# A minibinder for a Sel1 repeat protein

The target is a Sel1 repeat family protein from Actinomycetes, possibly a single domain of it. Its binding site is a broad surface of helices and connecting loops, with both hydrophobic and charged side chains.

Target sequence: MPTRVMPRQERIDGFLSSGRSAAQAGDWAAASLAWIEAAKLGSVEGANLVSRVAAPQLKRSADAGDVEAQAALAGIVMDYYDESALPRAVQYATQAAASGNAHAQRTLGFMYERGLGVEQNLQRAVELWRQASHGGDGYAAFNLAGLHIRGDVPLANEDECLQLLTVAARRGVLEAGAVLGDRLGAVDRDEEALTWILWAAERGYVDAMFAAGCWYRDGIGTLRNEVQAMRWYFTMLDHGSGDGVHEAIQLAKAGMTDEQIREAARLAGREADGEVTIQTLDALRHP

Starting 90-residue minibinder: MFDEERLAEASRDPERFARFMRELRRRLFEENGLDFDNIDNAGPAGNAQAVLRQYLEDLLDRSRGDPELQALAYRLHRLLREYEKEHGQH

Here is the predicted structure of the unmutated complex.
């Protein structure tokens, strides 16, 4: 039986708890990272914990020279504070990056790439992101690949781009898995591509859910499977996207049974949408 | 800040959405007294993306019988995802 994507609230609760545990241990950098993840999922409680609880503690440690605190605080200032604090973010990122902190090297690289608090400098951004990637930062590898994909700074070749995307995905960057799958599919490595698409979809990345749905519908990298296609289209609804609804209806009209529709809805945890789909199909047949 | 008329206007294109997000961020800063130089005096202040995302999730839950509100919530979710992509991963 395929495993259901973990519900958003359950993921939020886990991050809130993990952050609280880190805070109780006095590890405010770890606490802030967990609470930021909760905030990214829509937890206002997580966001408030970052700005109200973690940031004051981090500022004291960062001003005292703590490299991990400097790295964490640079990112927090950029996302949680007014642009007037941007020079402080640059200062913290520069200090921590100089000490070899990979996360801070990524953040400083972003600042140079966008000209945030510093004069824009793509060469400096590339140097910092290569350092960060070498130090294990998956988002730095993803950002480097992004420069090539957008045409801003060419990599040596497509194989280097695929390698950077693979490194980023193996380090947990869901967006990299989806982009990697897309580019592998473009060179007819469909089974490998689908593996990465499903990897990202199973972890909640909505663009990968849509791709998974379409690839199961069309039998790309897999045998055609309408139940799995519709399961992924329905799952998108829990991730802020209604883009799968039209595709689910078209798939049902193409010949799915009511039993198949109900199974797809059950696998997605959206039984009510399965019933609406069946009712919609009945209405189209008996106007 | 979160009335349906303002949300509908913000949902019309990415530029309007970006202005809405800047205004939301400014208001959260002003209403909560968030000041990096006086960080110990800061009241509760959400990240603007988290505040909007939580509202949109609540809106989707309570609007199941209202297709127009559902569509608005999904449009705003899409705009928020694109806004977040423009900020990159720093």
């Amino acid at each position: 039986m395929p495993t259901r994507v973990m519900p958003r609230q359950e993921r939020i609760d886990g991050f809130l708890s993990s952050g609280r545990s880190a805070a109780q241990a006095g590890d405010w950098a770890a606490a802030s990272l967990a609470w930021i993840e909760a905030a990214k999922l829509g937890s206002v409680e997580g966001a408030n914990l970052v700005s109200r609880v973690a940031a004051p503690q981090l500022k004291r440690s960062a001003d005292a020279g703590d490299v991990e605190a400097q790295a964490a605080l640079a990112g927090i200032v950029m996302d949680y504070y007014d642009e007037s604090a941007l020079p402080r973010a640059v200062q913290y990122a520069t200090q921590a990056a100089a000490s070899g902190n990979a996360h801070a090297q990524r953040t400083l690289g972003f600042m140079y790439e966008r000209g945030l608090g510093v004069e824009q400098n793509l060469q400096r951004a590339v140097e910092l992101w290569r350092q960060a990637s070498h130090g294990g930062d998956g988002y730095a590898a993803f950002n480097l690949a992004g420069l090539h994909i957008r045409g801003d700074v060419p990599l040596a070749n497509e194989d280097e781009c695929l390698q950077l995307l693979t490194v980023a995905a193996r380090r947990g960057v869901l967006e990299a898995g989806a982009v990697l799958g897309d580019r592998l599919g473009a060179v007819d490595r469909d089974e490998e591509a689908l593996t990465w698409i499903l990897w990202a979809a199973e972890r909640g990345y909505v663009d990968a859910m849509f791709a998974a749905g379409c690839w199961y519908r069309d039998g790309i990298g897999t045998l055609r499977n309408e139940v799995q296609a519709m399961r992924w289209y329905f799952t998108m609804l829990d991730h802020g996207s209604g883009d799968g609804v039209h595709e689910a209806i078209q798939l049902a009209k193409a010949g799915m049974t009511d039993e198949q529709i109900r199974e797809a809805a059950r696998l997605a945890g959206r039984e009510a949408d399965g019933e609406v789909t069946i009712q919609t199909l009945d209405a189209l047949r008996h106007p | 800040m979160f009335d349906e008329e303002r949300l509908a206007e913000a949902s019309r294109d990415p530029e309007r959405f970006a202005r809405f997000m800047r205004e939301l961020r400014r208001r959260l800063f002003e209403e909560n007294g968030l000041d990096f130089d006086n960080i110990d005096n800061a009241g509760p202040a959400g990240n603007a993306q988290a505040v909007l995302r939580q509202y949109l999730e609540d809106l989707l839950d309570r609007s199941r019988g209202d297709p127009e509100l559902q569509a608005l919530a999904y449009r705003l979710h899409r705009l928020l995802r694109e806004y977040e992509k423009e900020h990159g991963q720093h």

All structures and binding effects described here are computed, not measured. Target residues are always labelled as such, and all others belong to the binder. Each design is made from the best design so far and compared with it.

## Helix 4 at target G240

How does H77F, in helix 4, affect complex formation?

Prediction: Complex formation is expected to be disfavoured, so the starting design stays. Histidine and phenylalanine both rest against target G240, a loop residue, and the contacts do not explain the difference.

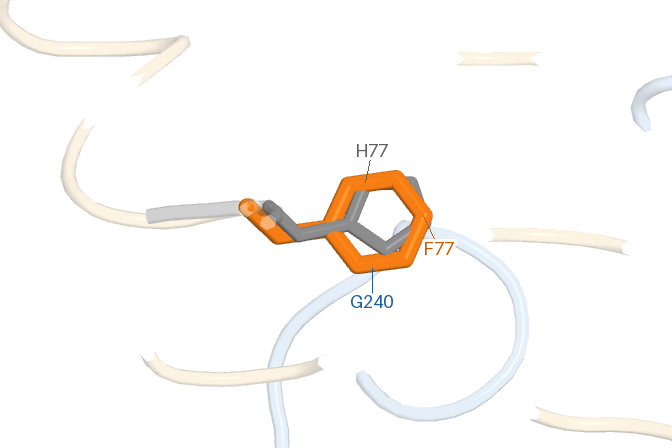
H77F beside target G240, with the old side chain in gray, the new one in orange and the target in blue. In every panel, a dashed line is a polar contact in that particular model; the text counts only contacts that most of the models share.

Can H77L be regarded as beneficial for engaging the target?

Prediction: Yes, it is modelled as beneficial and is carried forward. Leucine touches target G240 just as histidine does. Glycine leaves its backbone exposed, and an aliphatic side chain may fit against it better than either ring.

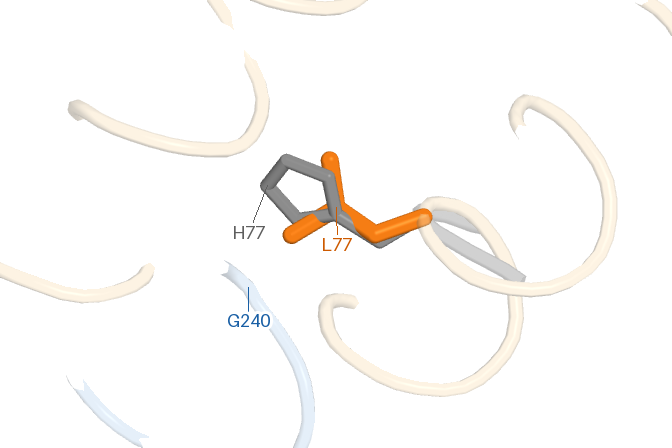
H77L beside target G240.

## Helix 2, the central loop and helix 4

Does binding rise after F29K, in helix 2?

Prediction: No, computed binding falls steeply, and the mutation is dropped. F29 lies against target D82. Lysine might seem a natural partner for aspartate, but this design cannot be placed reliably on the target, so its contacts are unknown. The position may need a hydrophobic side chain.

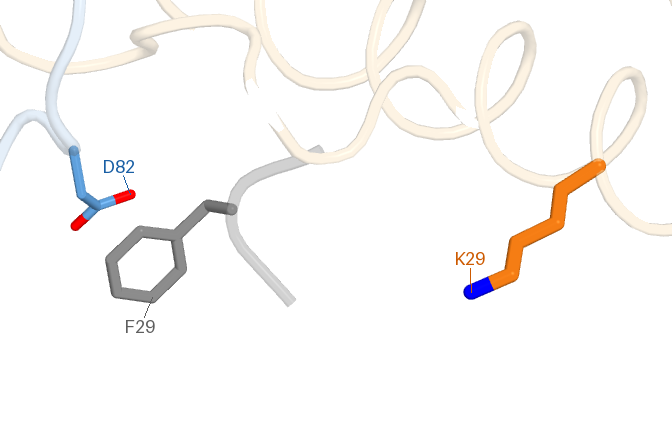
F29K near target D82, with the variant laid onto the earlier design's pose.

Does combining N47S, in the central loop, with Y74F, in helix 4, reduce binding?

Prediction: Yes, it reduces predicted binding, and neither mutation is kept. Serine retains asparagine's contact with target Y80, and phenylalanine, like tyrosine, covers target L237, G240, S241 and G242. Losing the amide or the tyrosine hydroxyl could matter, but the contacts single out neither.

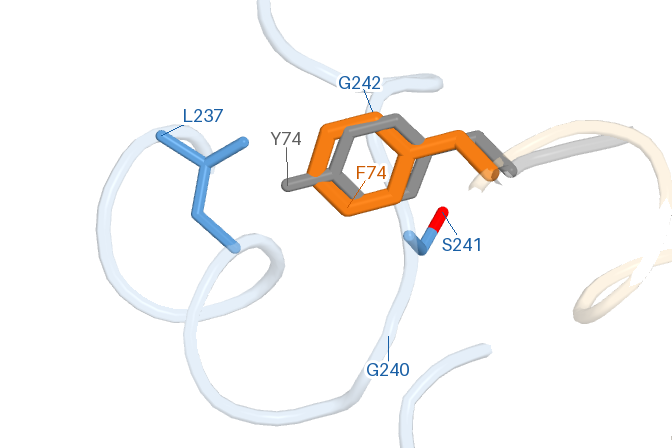
Y74F with target L237, G240, S241 and G242.

If the best design so far acquires L77F and E84K, both in helix 4, which way does binding move?

Prediction: Most likely far downward, so both are discarded. Position 77 still touches target G240. E84 has no lasting partner, whereas K84 hydrogen-bonds to the backbone of target K40. Phenylalanine at 77 already trails leucine on its own, so it probably contributes to the loss, and the new hydrogen bond does not rescue the design.

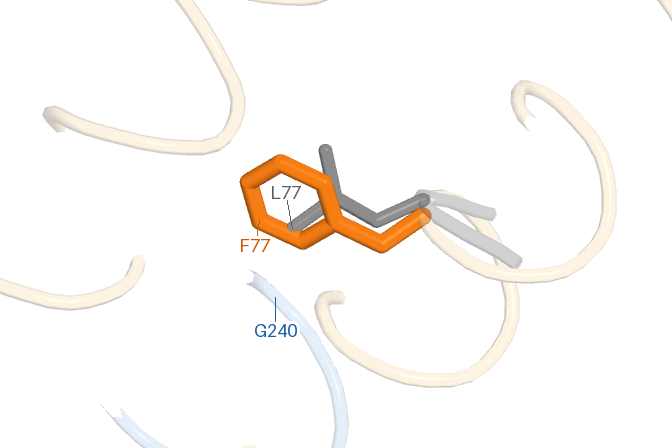
L77F beside target G240.

Should F36H, in the central loop, be considered a downgrade?

Prediction: Yes, a large downgrade is expected, and F36 stays. Phenylalanine nestles among target K59, L73, V77, Y81, A85, R88 and Y92, while histidine holds on to none of them. The binder shifts, separating L34 from target Y81 and I39 from target A55, and breaking the salt bridge from D37 to target R88. A new hydrogen bond from N32 to target R52 and a contact between I39 and target R88 do not compensate. Histidine is probably too polar for this largely hydrophobic pocket.

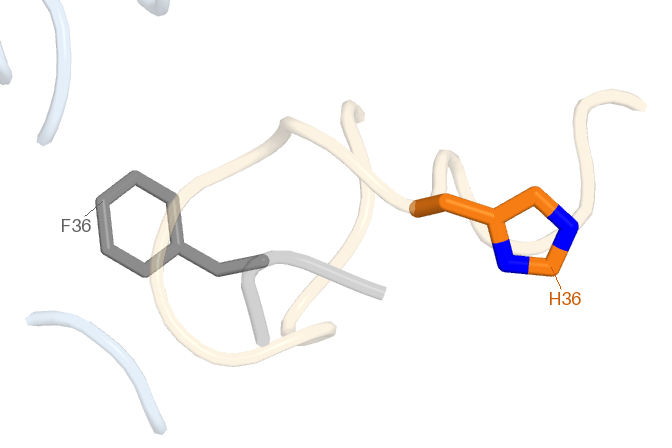
F36H, with the old binder laid onto the new pose and no target residue near enough to draw.

What does F29I, in helix 2, do to complex formation?

Prediction: Complex formation is predicted to be favoured, and F29I joins H77L. Isoleucine keeps the contact with target D82 and also reaches target Y81. Its branched hydrocarbon may fit this loop more closely than phenylalanine does, without bringing lysine's charge.

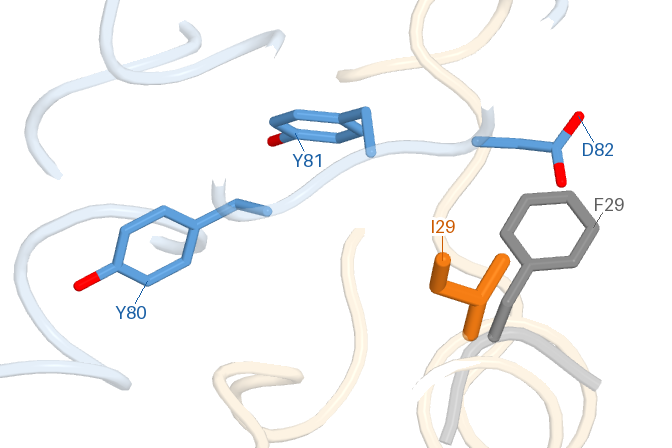
F29I with target Y80, Y81 and D82.

## Helix 3, the central loop and the tail

Can R53K, in helix 3, be counted as beneficial?

Prediction: No, it is modelled as inconsequential, and R53 stays. Both residues hydrogen-bond to the backbone of target K40 and lean on target L41 and G42, suggesting that either long, basic side chain serves.

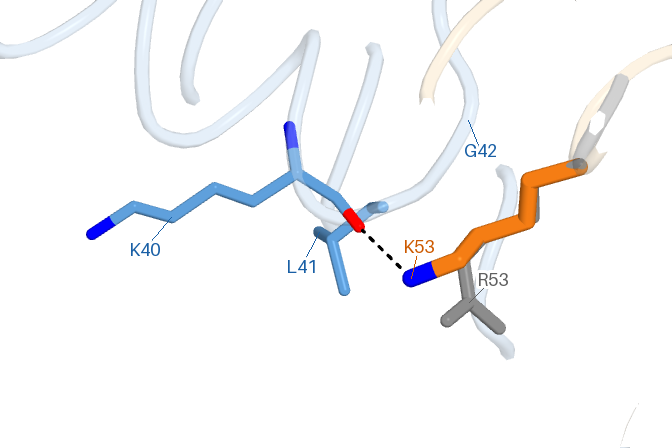
R53K with target K40, L41 and G42.

Does binding rise after D35Y, in the central loop, together with E57Y, in helix 3?

Prediction: Yes, computed binding rises, and both are carried forward. D35 only grazes target Y81, whereas Y35 settles against target D82, and the backbones of L34 and F36 gain hydrogen bonds to that aspartate. Y57 gives up glutamate's salt bridge to target R8 but still touches it, and also reaches target G240, hydrogen-bonding to its backbone. H90 gains packing against target T107. The tyrosines may help by replacing negative charges near acidic target loops with broad rings, though neither is tested alone.

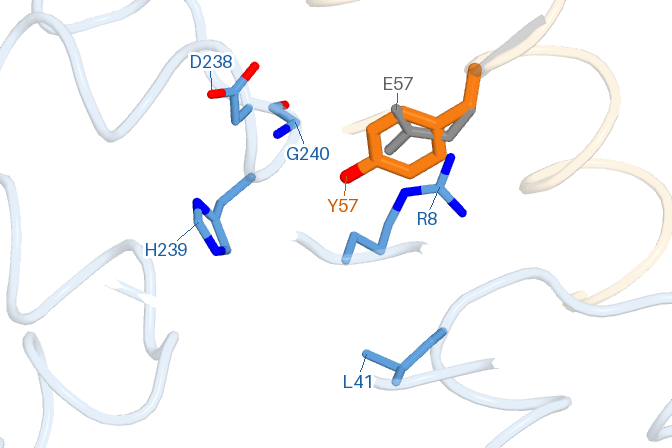
E57Y with target R8, L41, D238, H239 and G240.

Does A50M, in helix 3, reduce binding?

Prediction: Yes, it reduces predicted binding greatly and is dropped. Methionine, like alanine, contacts only target A39, and R78 gains a salt bridge to target D243, so the contacts do not account for the loss. There may be too little room for a long side chain.

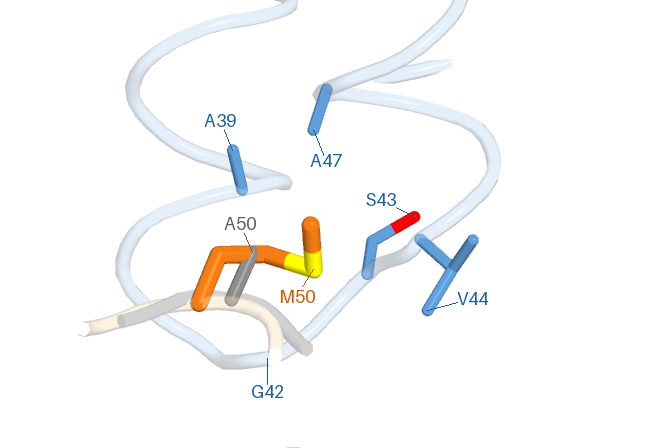
A50M with target A39, G42, S43, V44 and A47.

If the best design so far takes on G88M, in the C-terminal tail, where does binding go?

Prediction: Probably nowhere, and G88 stays. Glycine brushes target F110 and R114, and methionine is just as loosely placed by target D79 and F110. Q89 trades target Y139 and N143 for target M78 and T107, while H90 leaves target M78. The tail seems to rearrange without net gain.

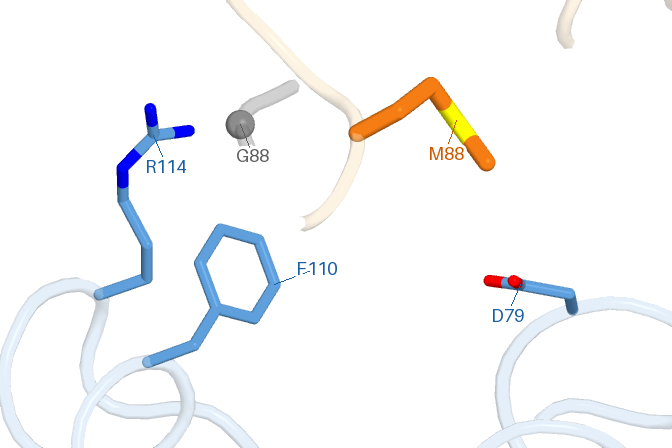
G88M with target D79, F110 and R114.

## The surface around target Y81

With Y35 now next door, is F36H a downgrade from the best design so far?

Prediction: Yes, a severe downgrade is again expected, and it is discarded. Histidine loses phenylalanine's pocket contacts and its backbone hydrogen bond to target D82. L34 and Y35 also let go of that aspartate, and R25 loses its hydrogen bond to target M78. F36 appears to anchor the surrounding interface.

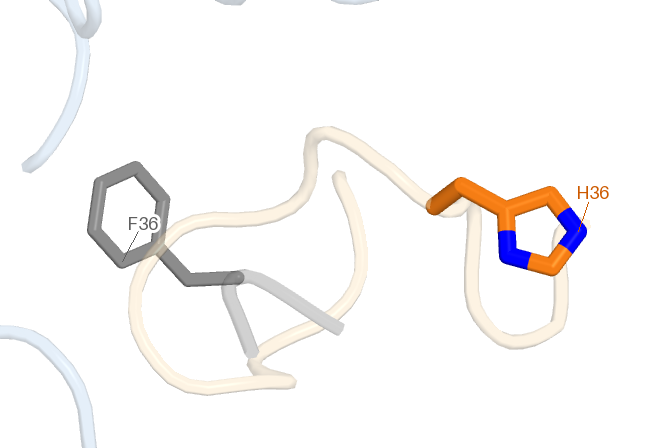
F36H, with the old binder laid onto the new pose and no target residue within drawing range.

How does I39A, in the central loop, affect complex formation?

Prediction: Complex formation is predicted to be disfavoured, so I39 stays. Isoleucine spans target A55, P56, K59 and Y81, a patch that alanine seems too short to reach. The salt bridge from D40 to target R60 and the backbone hydrogen bond from F36 to target D82 also go, although R78 pairs with target D243.

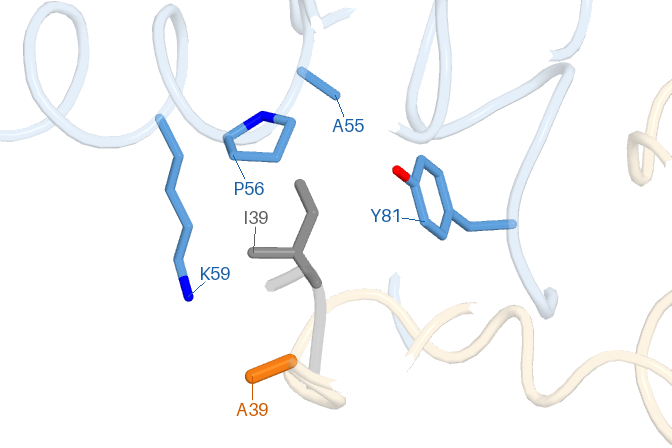
I39A with target A55, P56, K59 and Y81.

Is R25Y, in helix 2, beneficial for engaging the target?

Prediction: No, it is computed to make little difference and is not kept. Tyrosine retains arginine's hydrogen bond to the backbone of target Y81, but loses the one to target M78 and the salt bridge to target E83. Those interactions may add little, or the ring may offset their loss.

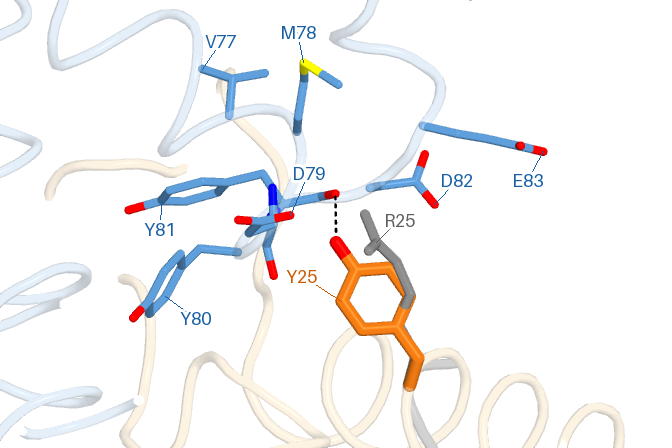
R25Y beside target residues V77 through E83.

Does binding rise after F36W, in the central loop?

Prediction: No, modelled binding stays flat, and F36 remains. Tryptophan keeps target K59, V77, A85, R88 and Y92, but loses target L73, Y81 and the hydrogen bond to target D82. D37, I39 and H90 also shed contacts, while R78 gains its salt bridge to target D243. The pocket apparently accepts a larger hydrophobic ring much more readily than a small polar one.

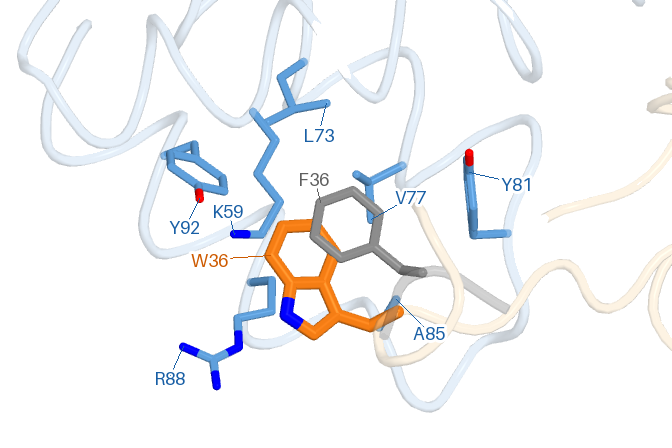
F36W with target K59, L73, V77, Y81, A85, R88 and Y92.

## Helices 3 and 4

Does A50I together with L77Y reduce binding?

Prediction: Yes, it reduces expected binding, and neither is kept. Isoleucine extends alanine's contact with target A39 to target V44 and A47, while tyrosine, like leucine, meets target G240. G43, A45 and Y57 gain contacts, but F36 loses target L73, Y81 and its hydrogen bond to target D82. Added bulk may ease this anchor out of place, though either mutation could be responsible.

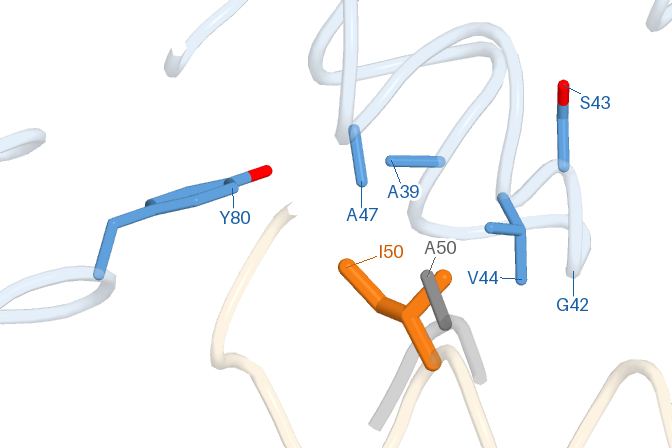
A50I with target A39, G42, S43, V44, A47 and Y80.

## The whole interface

The best design overall carries F29I, D35Y, E57Y and H77L, and is predicted to bind far better than the starting design, with a confidently modelled interface.

Final sequence: MFDEERLAEASRDPERFARFMRELRRRLIEENGLYFDNIDNAGPAGNAQAVLRQYLYDLLDRSRGDPELQALAYRLLRLLREYEKEHGQH

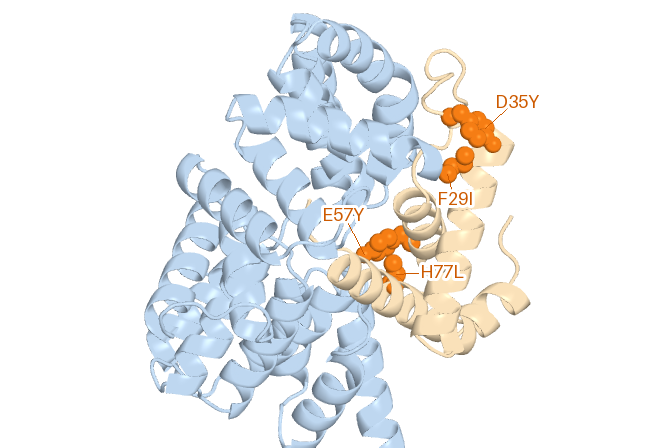
The final complex, with the target in pale blue, the binder in pale orange and side chains that differ from the start as orange spheres.

The predictions favour a hydrophobic anchor in the central loop, with phenylalanine or tryptophan at 36 in the pocket by target V77 and Y92, supported by isoleucine at 39. They prefer isoleucine at 29 against target Y81 and D82, leucine at 77 against target G240, and tyrosines at 35 and 57 as a pair. Alanine is the best of the residues tried at 50, while tyrosine at 25, lysine at 53 and methionine at 88 are tolerated without benefit.

The predictions argue against histidine at 36, lysine at 29, alanine at 39, methionine at 50 and phenylalanine at 77. They also disfavour N47S with Y74F, L77F with E84K, and A50I with L77Y. On this target, a side chain's fit appears to matter more than simply adding bulk or another polar contact.